User: A tryptophan on a strand stands out at this site, beside a helical surface of mixed hydrophobic and charged residues. The target is a bacterial plasmid stabilization system protein, and the binder is a 65-residue minibinder.

Target: MELVWSSAFSRKLKRLLRQNPQMKTQIEQTLEQLAIDPFDPKLGTHKLKGDLADCWSCSINYSDRIVFQFVENPETAEEILLLTLGSHDEVY

Starting binder: NPAEELYFNIRLIKLILNIIAIAAAFAEEGGVTEEEKEAFASRLKYYQSPEFKAEFREKLRKKQQ

Co-folded model of the target and the binder:
Amino acid sequence: MELVWSSAFSRKLKRLLRQNPQMKTQIEQTLEQLAIDPFDPKLGTHKLKGDLADCWSCSINYSDRIVFQFVENPETAEEILLLTLGSHDEVY
Amino acid sequence: NPAEELYFNIRLIKLILNIIAIAAAFAEEGGVTEEEKEAFASRLKYYQSPEFKAEFREKLRKKQQ
Repeated sequence: MELVWSSAFSRKLKRLLRQNPQMKTQIEQTLEQLAIDPFDPKLGTHKLKGDLADCWSCSINYSDRIVFQFVENPETAEEILLLTLGSHDEVY
Repeated sequence: NPAEELYFNIRLIKLILNIIAIAAAFAEEGGVTEEEKEAFASRLKYYQSPEFKAEFREKLRKKQQ
């Protein structure tokens, strides 16, 4: 999967890393795994509901998530748009 | 067969380039320590290993079904 970086995602990532520099490797490896296979069980990927119904969430760790969209559809997409990241309370 | 190997090789190359792009993005955000460079090199070597390639082939095969 090709990862497309939204400006919102990039700003949130910069802020999160400044506040939590210890998360750098964990986030980087999560993005690598997302590029390998977004449905790998380790990611805990699930589709969001309500206002975020076309978005998906995967786990960085117990509390932190990446929110993304498939550019076309999940079955045929070669691109993922990275939307935002943060703790559960921040991304909902 | 040759067509399946070509498809696999293209997908693997695209994946490796994407992983390098991720590493470059993180380097821009705060630089890279020597320890981080070594860890990335080790992961990159693994993604090109026979063990990973076999796993990735199987993931691609299941997606085509």

How are mutants judged?

Advisor: Structures and outcomes alike are computed, so each verdict reflects a model's view of the interface and not an experiment. Every mutant is made from, and compared with, the baseline, meaning the best design so far.

User: What does L15Y do in the binder's first helix?

Advisor: L15Y is predicted to be strongly deleterious. Leu15 rests against the target's Ala35 and Ile36, and with tyrosine there the model cannot place the binder reliably. The larger ring probably lacks room.

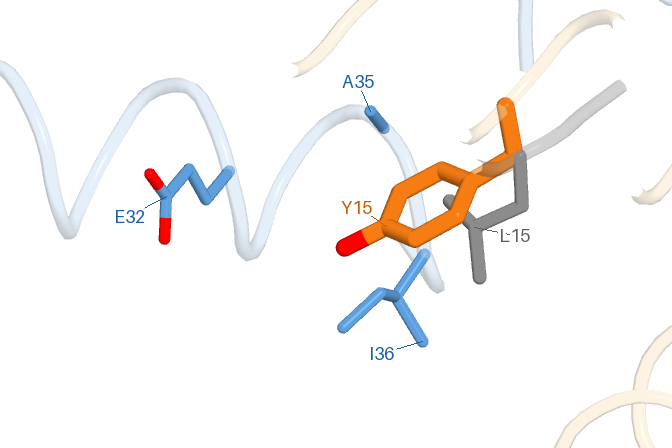
L15Y near target Glu32, Ala35 and Ile36, with the old side chain gray, the new one orange and target residues blue. These views use one predicted model apiece and draw its polar contacts as dashes; the text follows the consensus of the predictions, so the two can differ.

User: And I22M/Y47F?

Advisor: This mutant is expected to be a weaker binder. In the first helix, Met22 keeps isoleucine's contacts with target Leu31 and Glu32 but trades Leu3 for Trp5. In the second, Phe47 still meets target Ile36 but loses tyrosine's hydrogen bond to Glu32. Salt bridges from binder Arg11 to target Glu78 and binder Arg43 to target Glu28 also go. Either change could be responsible.

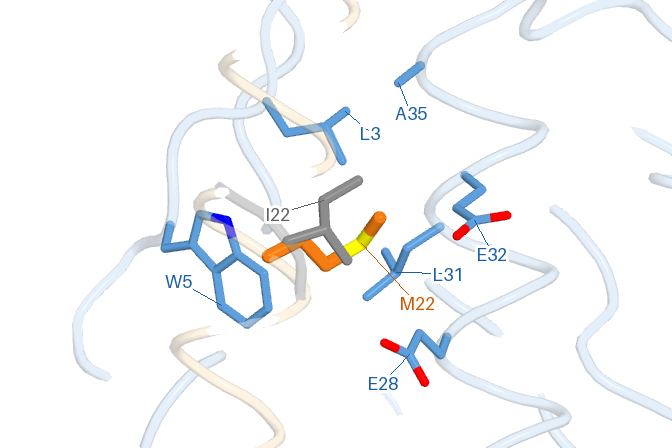
I22M among target Leu3, Trp5, Leu31 and Glu32.

User: What about F26A/Y47M?

Advisor: By the model, it is far less likely to bind. Phe26, in the first helix, fills a target pocket lined by Leu13, Leu17, Lys24, Ile27, Glu28 and Leu31. Alanine would leave that mostly empty, and methionine lacks the Tyr47 hydroxyl. No dependable complex emerges, so both explanations are inferences.

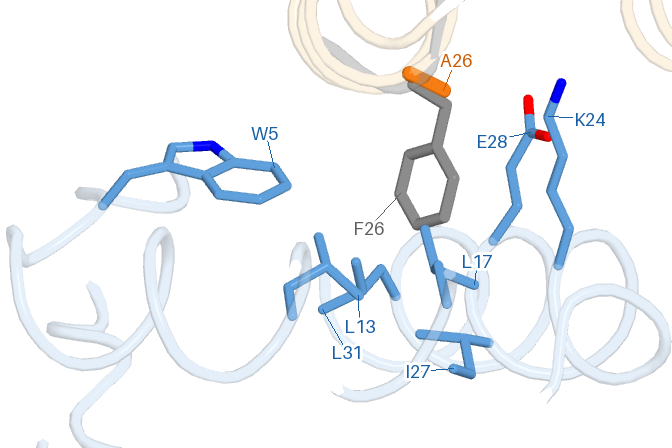
F26A laid onto the baseline's pose, with target Leu13, Leu17, Ile27 and Leu31.

User: How does Y47L fare?

Advisor: Y47L is predicted to be deleterious. Leucine cannot hydrogen-bond to target Glu32 and only grazes Ile36, which suggests that this position needs more than a hydrophobic side chain.

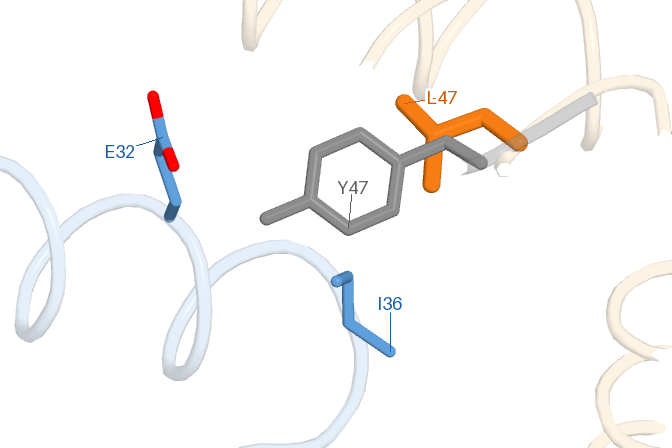
Y47L beside target Glu32 and Ile36.

User: And K45E/Y47F, both in the second helix?

Advisor: The pair is expected to give a weaker binder. Position 45 has no lasting contact with the target as either lysine or glutamate. Phe47 stays against target Ile36 without bonding to Glu32, making it the likelier cause, though this mutant does not separate the changes.

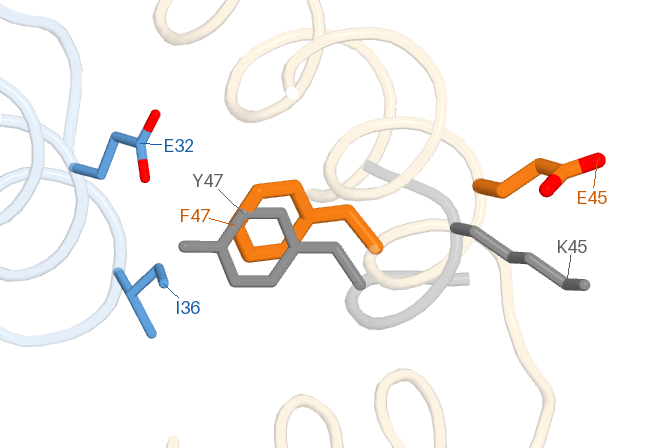
K45E/Y47F, with target Glu32 and Ile36.

User: What happens with N18K/E29A in the first helix?

Advisor: N18K/E29A is predicted to be neutral. Asn18 hydrogen-bonds to the backbone of target Met1, whereas Lys18 forms a salt bridge with Glu2. Ala29 gives up glutamate's contact with target Lys14. The gain and losses may cancel, or each may matter little. The baseline stays.

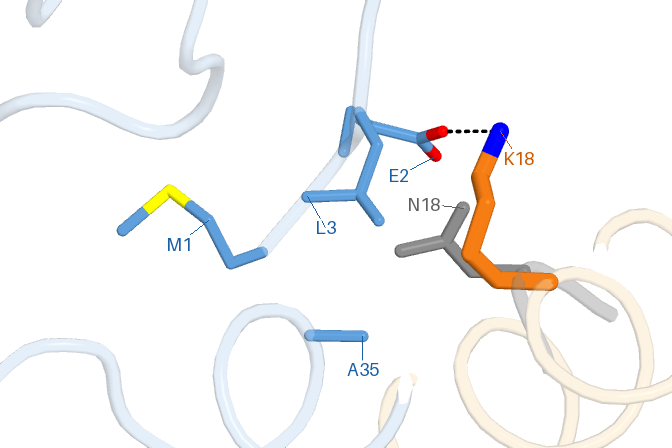
N18K near target Met1, Glu2 and Leu3.

User: What does Y47R do?

Advisor: It is expected to make a much weaker binder. Arginine might seem a natural partner for target Glu32, yet the model finds no convincing bound arrangement. A flexible, charged chain may be a poor substitute for a ring that covers target Ile36, especially with binder Arg43 already paired to Glu32.

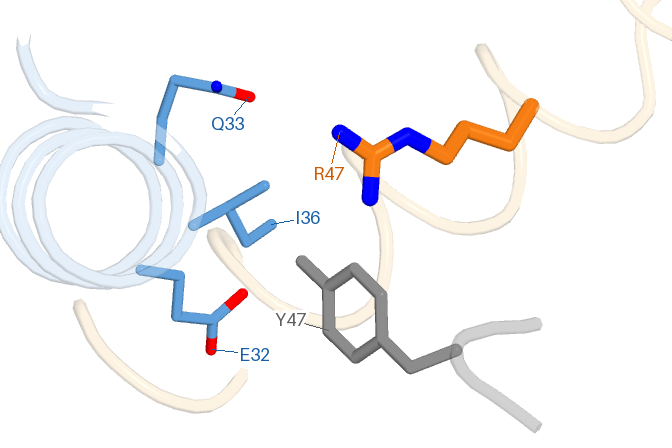
Y47R laid onto the baseline's pose, with target Glu32, Gln33 and Ile36.

User: And F26Y?

Advisor: F26Y is predicted to be strongly deleterious. Tyr26 gains a hydrogen bond to the backbone of target Glu28 but loses phenylalanine's contacts with Leu13 and Leu31. Binder Ala25 also parts from target Trp5. Burying a hydroxyl among hydrophobic residues is costly, and it probably keeps the ring from seating fully.

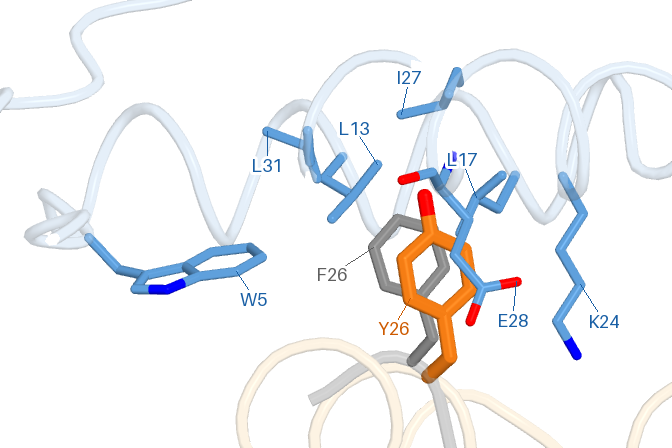
F26Y among target Trp5, Leu13, Glu28 and Leu31.

User: What about Y47F alone?

Advisor: Y47F is less likely to bind, by the model. The ring still lies against target Ile36, but the hydrogen bond to Glu32 is gone. Since only the hydroxyl is removed, that bond appears to matter. This change could account for both earlier mutants containing it, leaving the effects of I22M and K45E unresolved.

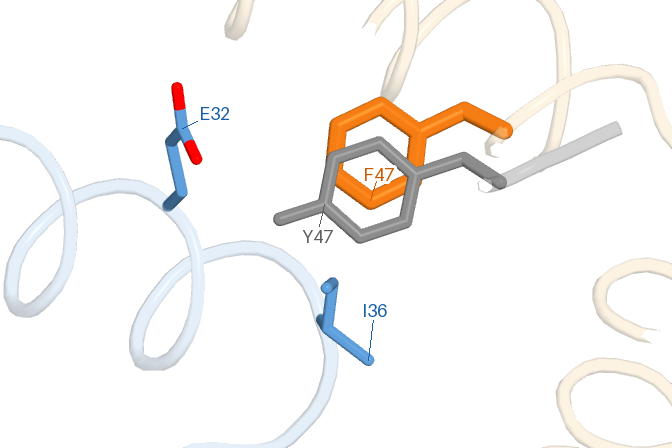
Y47F beside target Glu32 and Ile36.

User: How does F52R fare in the third helix?

Advisor: It is expected to be a far weaker binder. Phe52 joins binder Leu15 and Tyr47 around target Ile36, and with arginine the model gives no trustworthy placement. A charge plausibly disrupts this hydrophobic cluster.

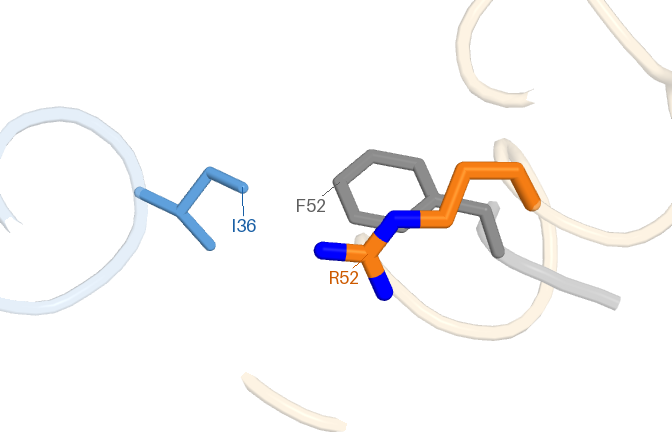
F52R laid onto the baseline's pose, with target Ile36.

User: And A25W/K63R?

Advisor: A25W/K63R is predicted to be beneficial and becomes the baseline. In the first helix, Ala25 reaches only target Trp5, while Trp25 spreads across Trp5, Leu13, Lys14 and Leu17. In the third, Lys63 merely brushes the target, whereas Arg63 hydrogen-bonds to the loop backbone at Pro74 and Ala77. Binder Glu29 also gains a salt bridge with target Lys14. Both the added burial and the loop bonds could help, and this mutant cannot apportion the credit.

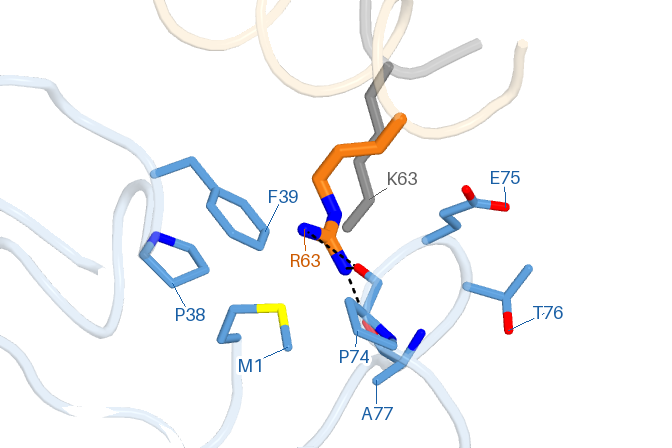
K63R near target Met1, Pro74, Glu75 and Ala77.

User: From that baseline, what does N18Q/W25A do?

Advisor: It is predicted to be neutral, so neither change is kept. Gln18 retains the hydrogen bond to the target's Met1 backbone, adds another to the Leu3 backbone and lies against Glu2 and Leu3. Ala25 loses all of tryptophan's contacts, and binder Arg11 loses its salt bridge with target Glu78. A gain at one position may be offsetting a loss at the other.

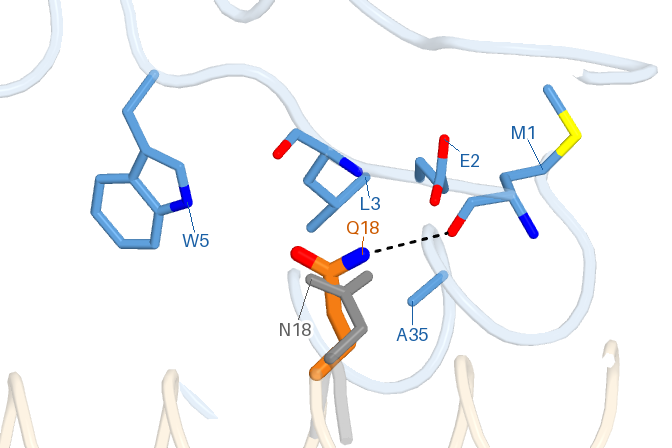
N18Q with target Met1, Glu2, Leu3 and Trp5.

User: What about F26M/E36I?

Advisor: By the model, this mutant is less likely to bind. Met26 remains at the pocket but, like tyrosine, misses target Leu13 and Leu31. In the second helix, Ile36 cannot keep glutamate's salt bridge with target Lys24. Poorer filling, the lost charge pair or both may be to blame.

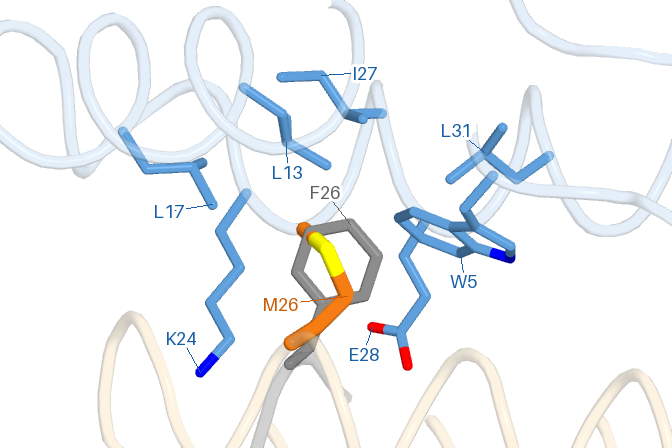
F26M among target Leu13, Leu17, Lys24 and Leu31.

User: And N18Q alone?

Advisor: N18Q is expected to give a stronger binder, and it joins A25W/K63R in the baseline. Glutamine again bonds to the backbone of target Met1 and Leu3, its extra methylene apparently bringing the strand within reach. This mutant differs from the neutral N18Q/W25A only in keeping Trp25, which implies that the tryptophan contributes too.

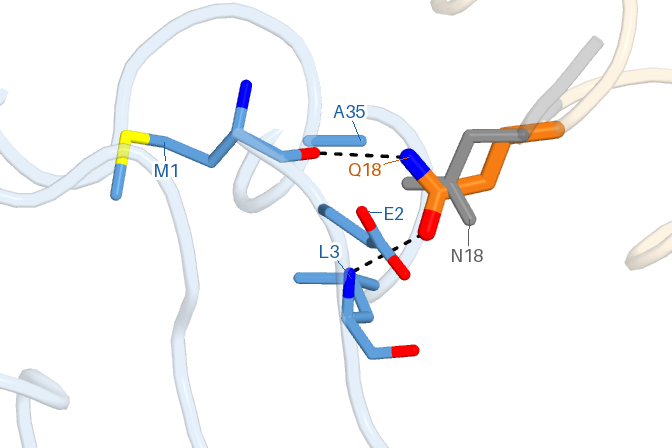
N18Q beside target Met1, Glu2 and Leu3.

User: What does G30V do at the end of the first helix?

Advisor: G30V is predicted to be neutral and is not carried forward. Glycine hardly meets target Lys24, while valine sits against both Leu17 and Lys24. Binder Phe26 meanwhile loses touch with target Leu13, which may offset the added packing.

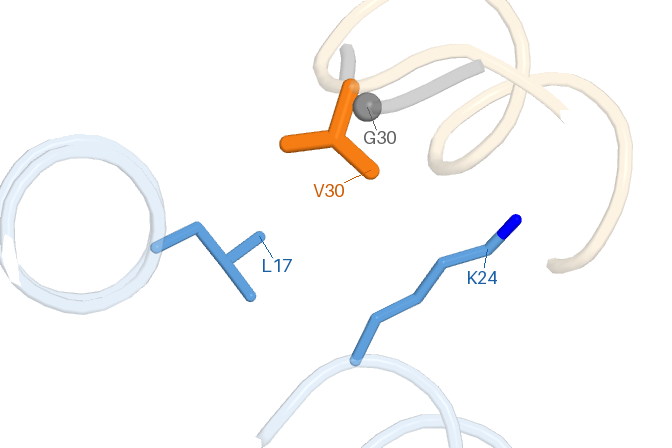
G30V near target Leu17 and Lys24.

User: How about I19N, in the same helix?

Advisor: I19N is predicted to be deleterious. In this baseline Ile19 contacts target Glu32 and Ile36, and asparagine keeps only Glu32. A polar amide probably covers this hydrophobic patch less well.

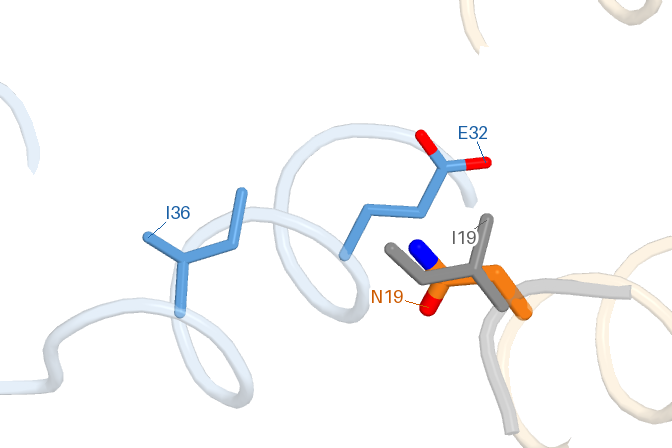
I19N beside target Glu32 and Ile36.

User: And R43M/Y47M in the second helix?

Advisor: It is expected to be a weaker binder. Met43 touches target Glu32 but cannot replace arginine's salt bridges with Glu28 and Glu32. Met47 loses the hydrogen bond to Glu32 and scarcely reaches target Ile36. Removing partners from this acidic patch is a plausible cause, though the share due to R43M is unknown.

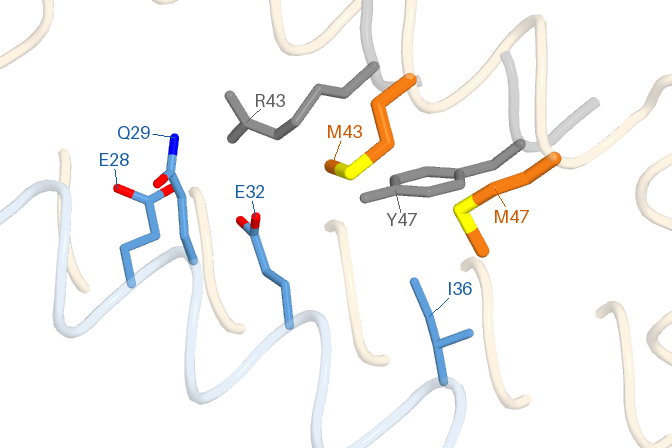
R43M/Y47M facing target Glu28, Gln29, Glu32 and Ile36.

User: Which design is best overall?

Advisor: The N18Q/A25W/K63R mutant, which has a confidently modelled interface and is expected to be a much stronger binder than the starting design.

Final binder: NPAEELYFNIRLIKLILQIIAIAAWFAEEGGVTEEEKEAFASRLKYYQSPEFKAEFREKLRKRQQ

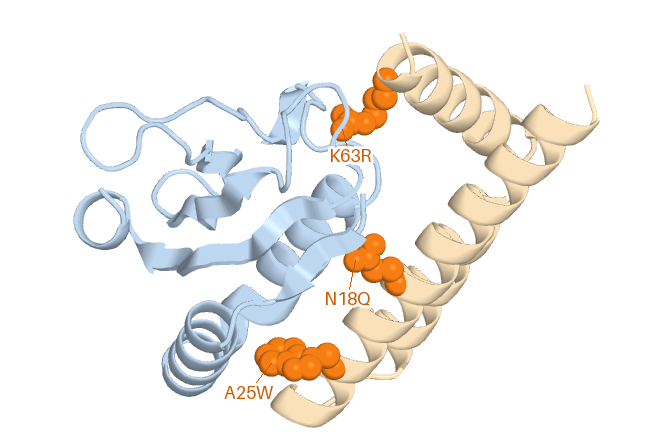
The final complex, with the target pale blue, the binder pale orange and the side chains changed by N18Q/A25W/K63R as orange spheres.

User: So what does this target want from a binder?

Advisor: The predictions favor hydrophobic anchors with well-placed polar groups around them. One anchor is binder Phe26 in the pocket between target Leu13 and Leu31, with Trp25 alongside covering target Trp5. Another surrounds target Ile36 with binder Leu15, Ile19, Tyr47 and Phe52.

Among polar contacts, they favor a tyrosine hydroxyl at binder position 47 for target Glu32, and a glutamine at 18 to reach the target's N-terminal backbone. The best design also pairs binder Arg43 with target Glu28 and Glu32, binder Glu36 with target Lys24, and binder Arg63 with the target loop at Pro74 and Ala77, although no mutant isolates these.

The predictions disfavor a hydroxyl on the ring at binder position 26, tyrosine's bulk at 15, a polar amide at 19, arginine at 52 and giving up the tyrosine at 47. Extra contacts alone, as with valine at 30, need not improve predicted binding.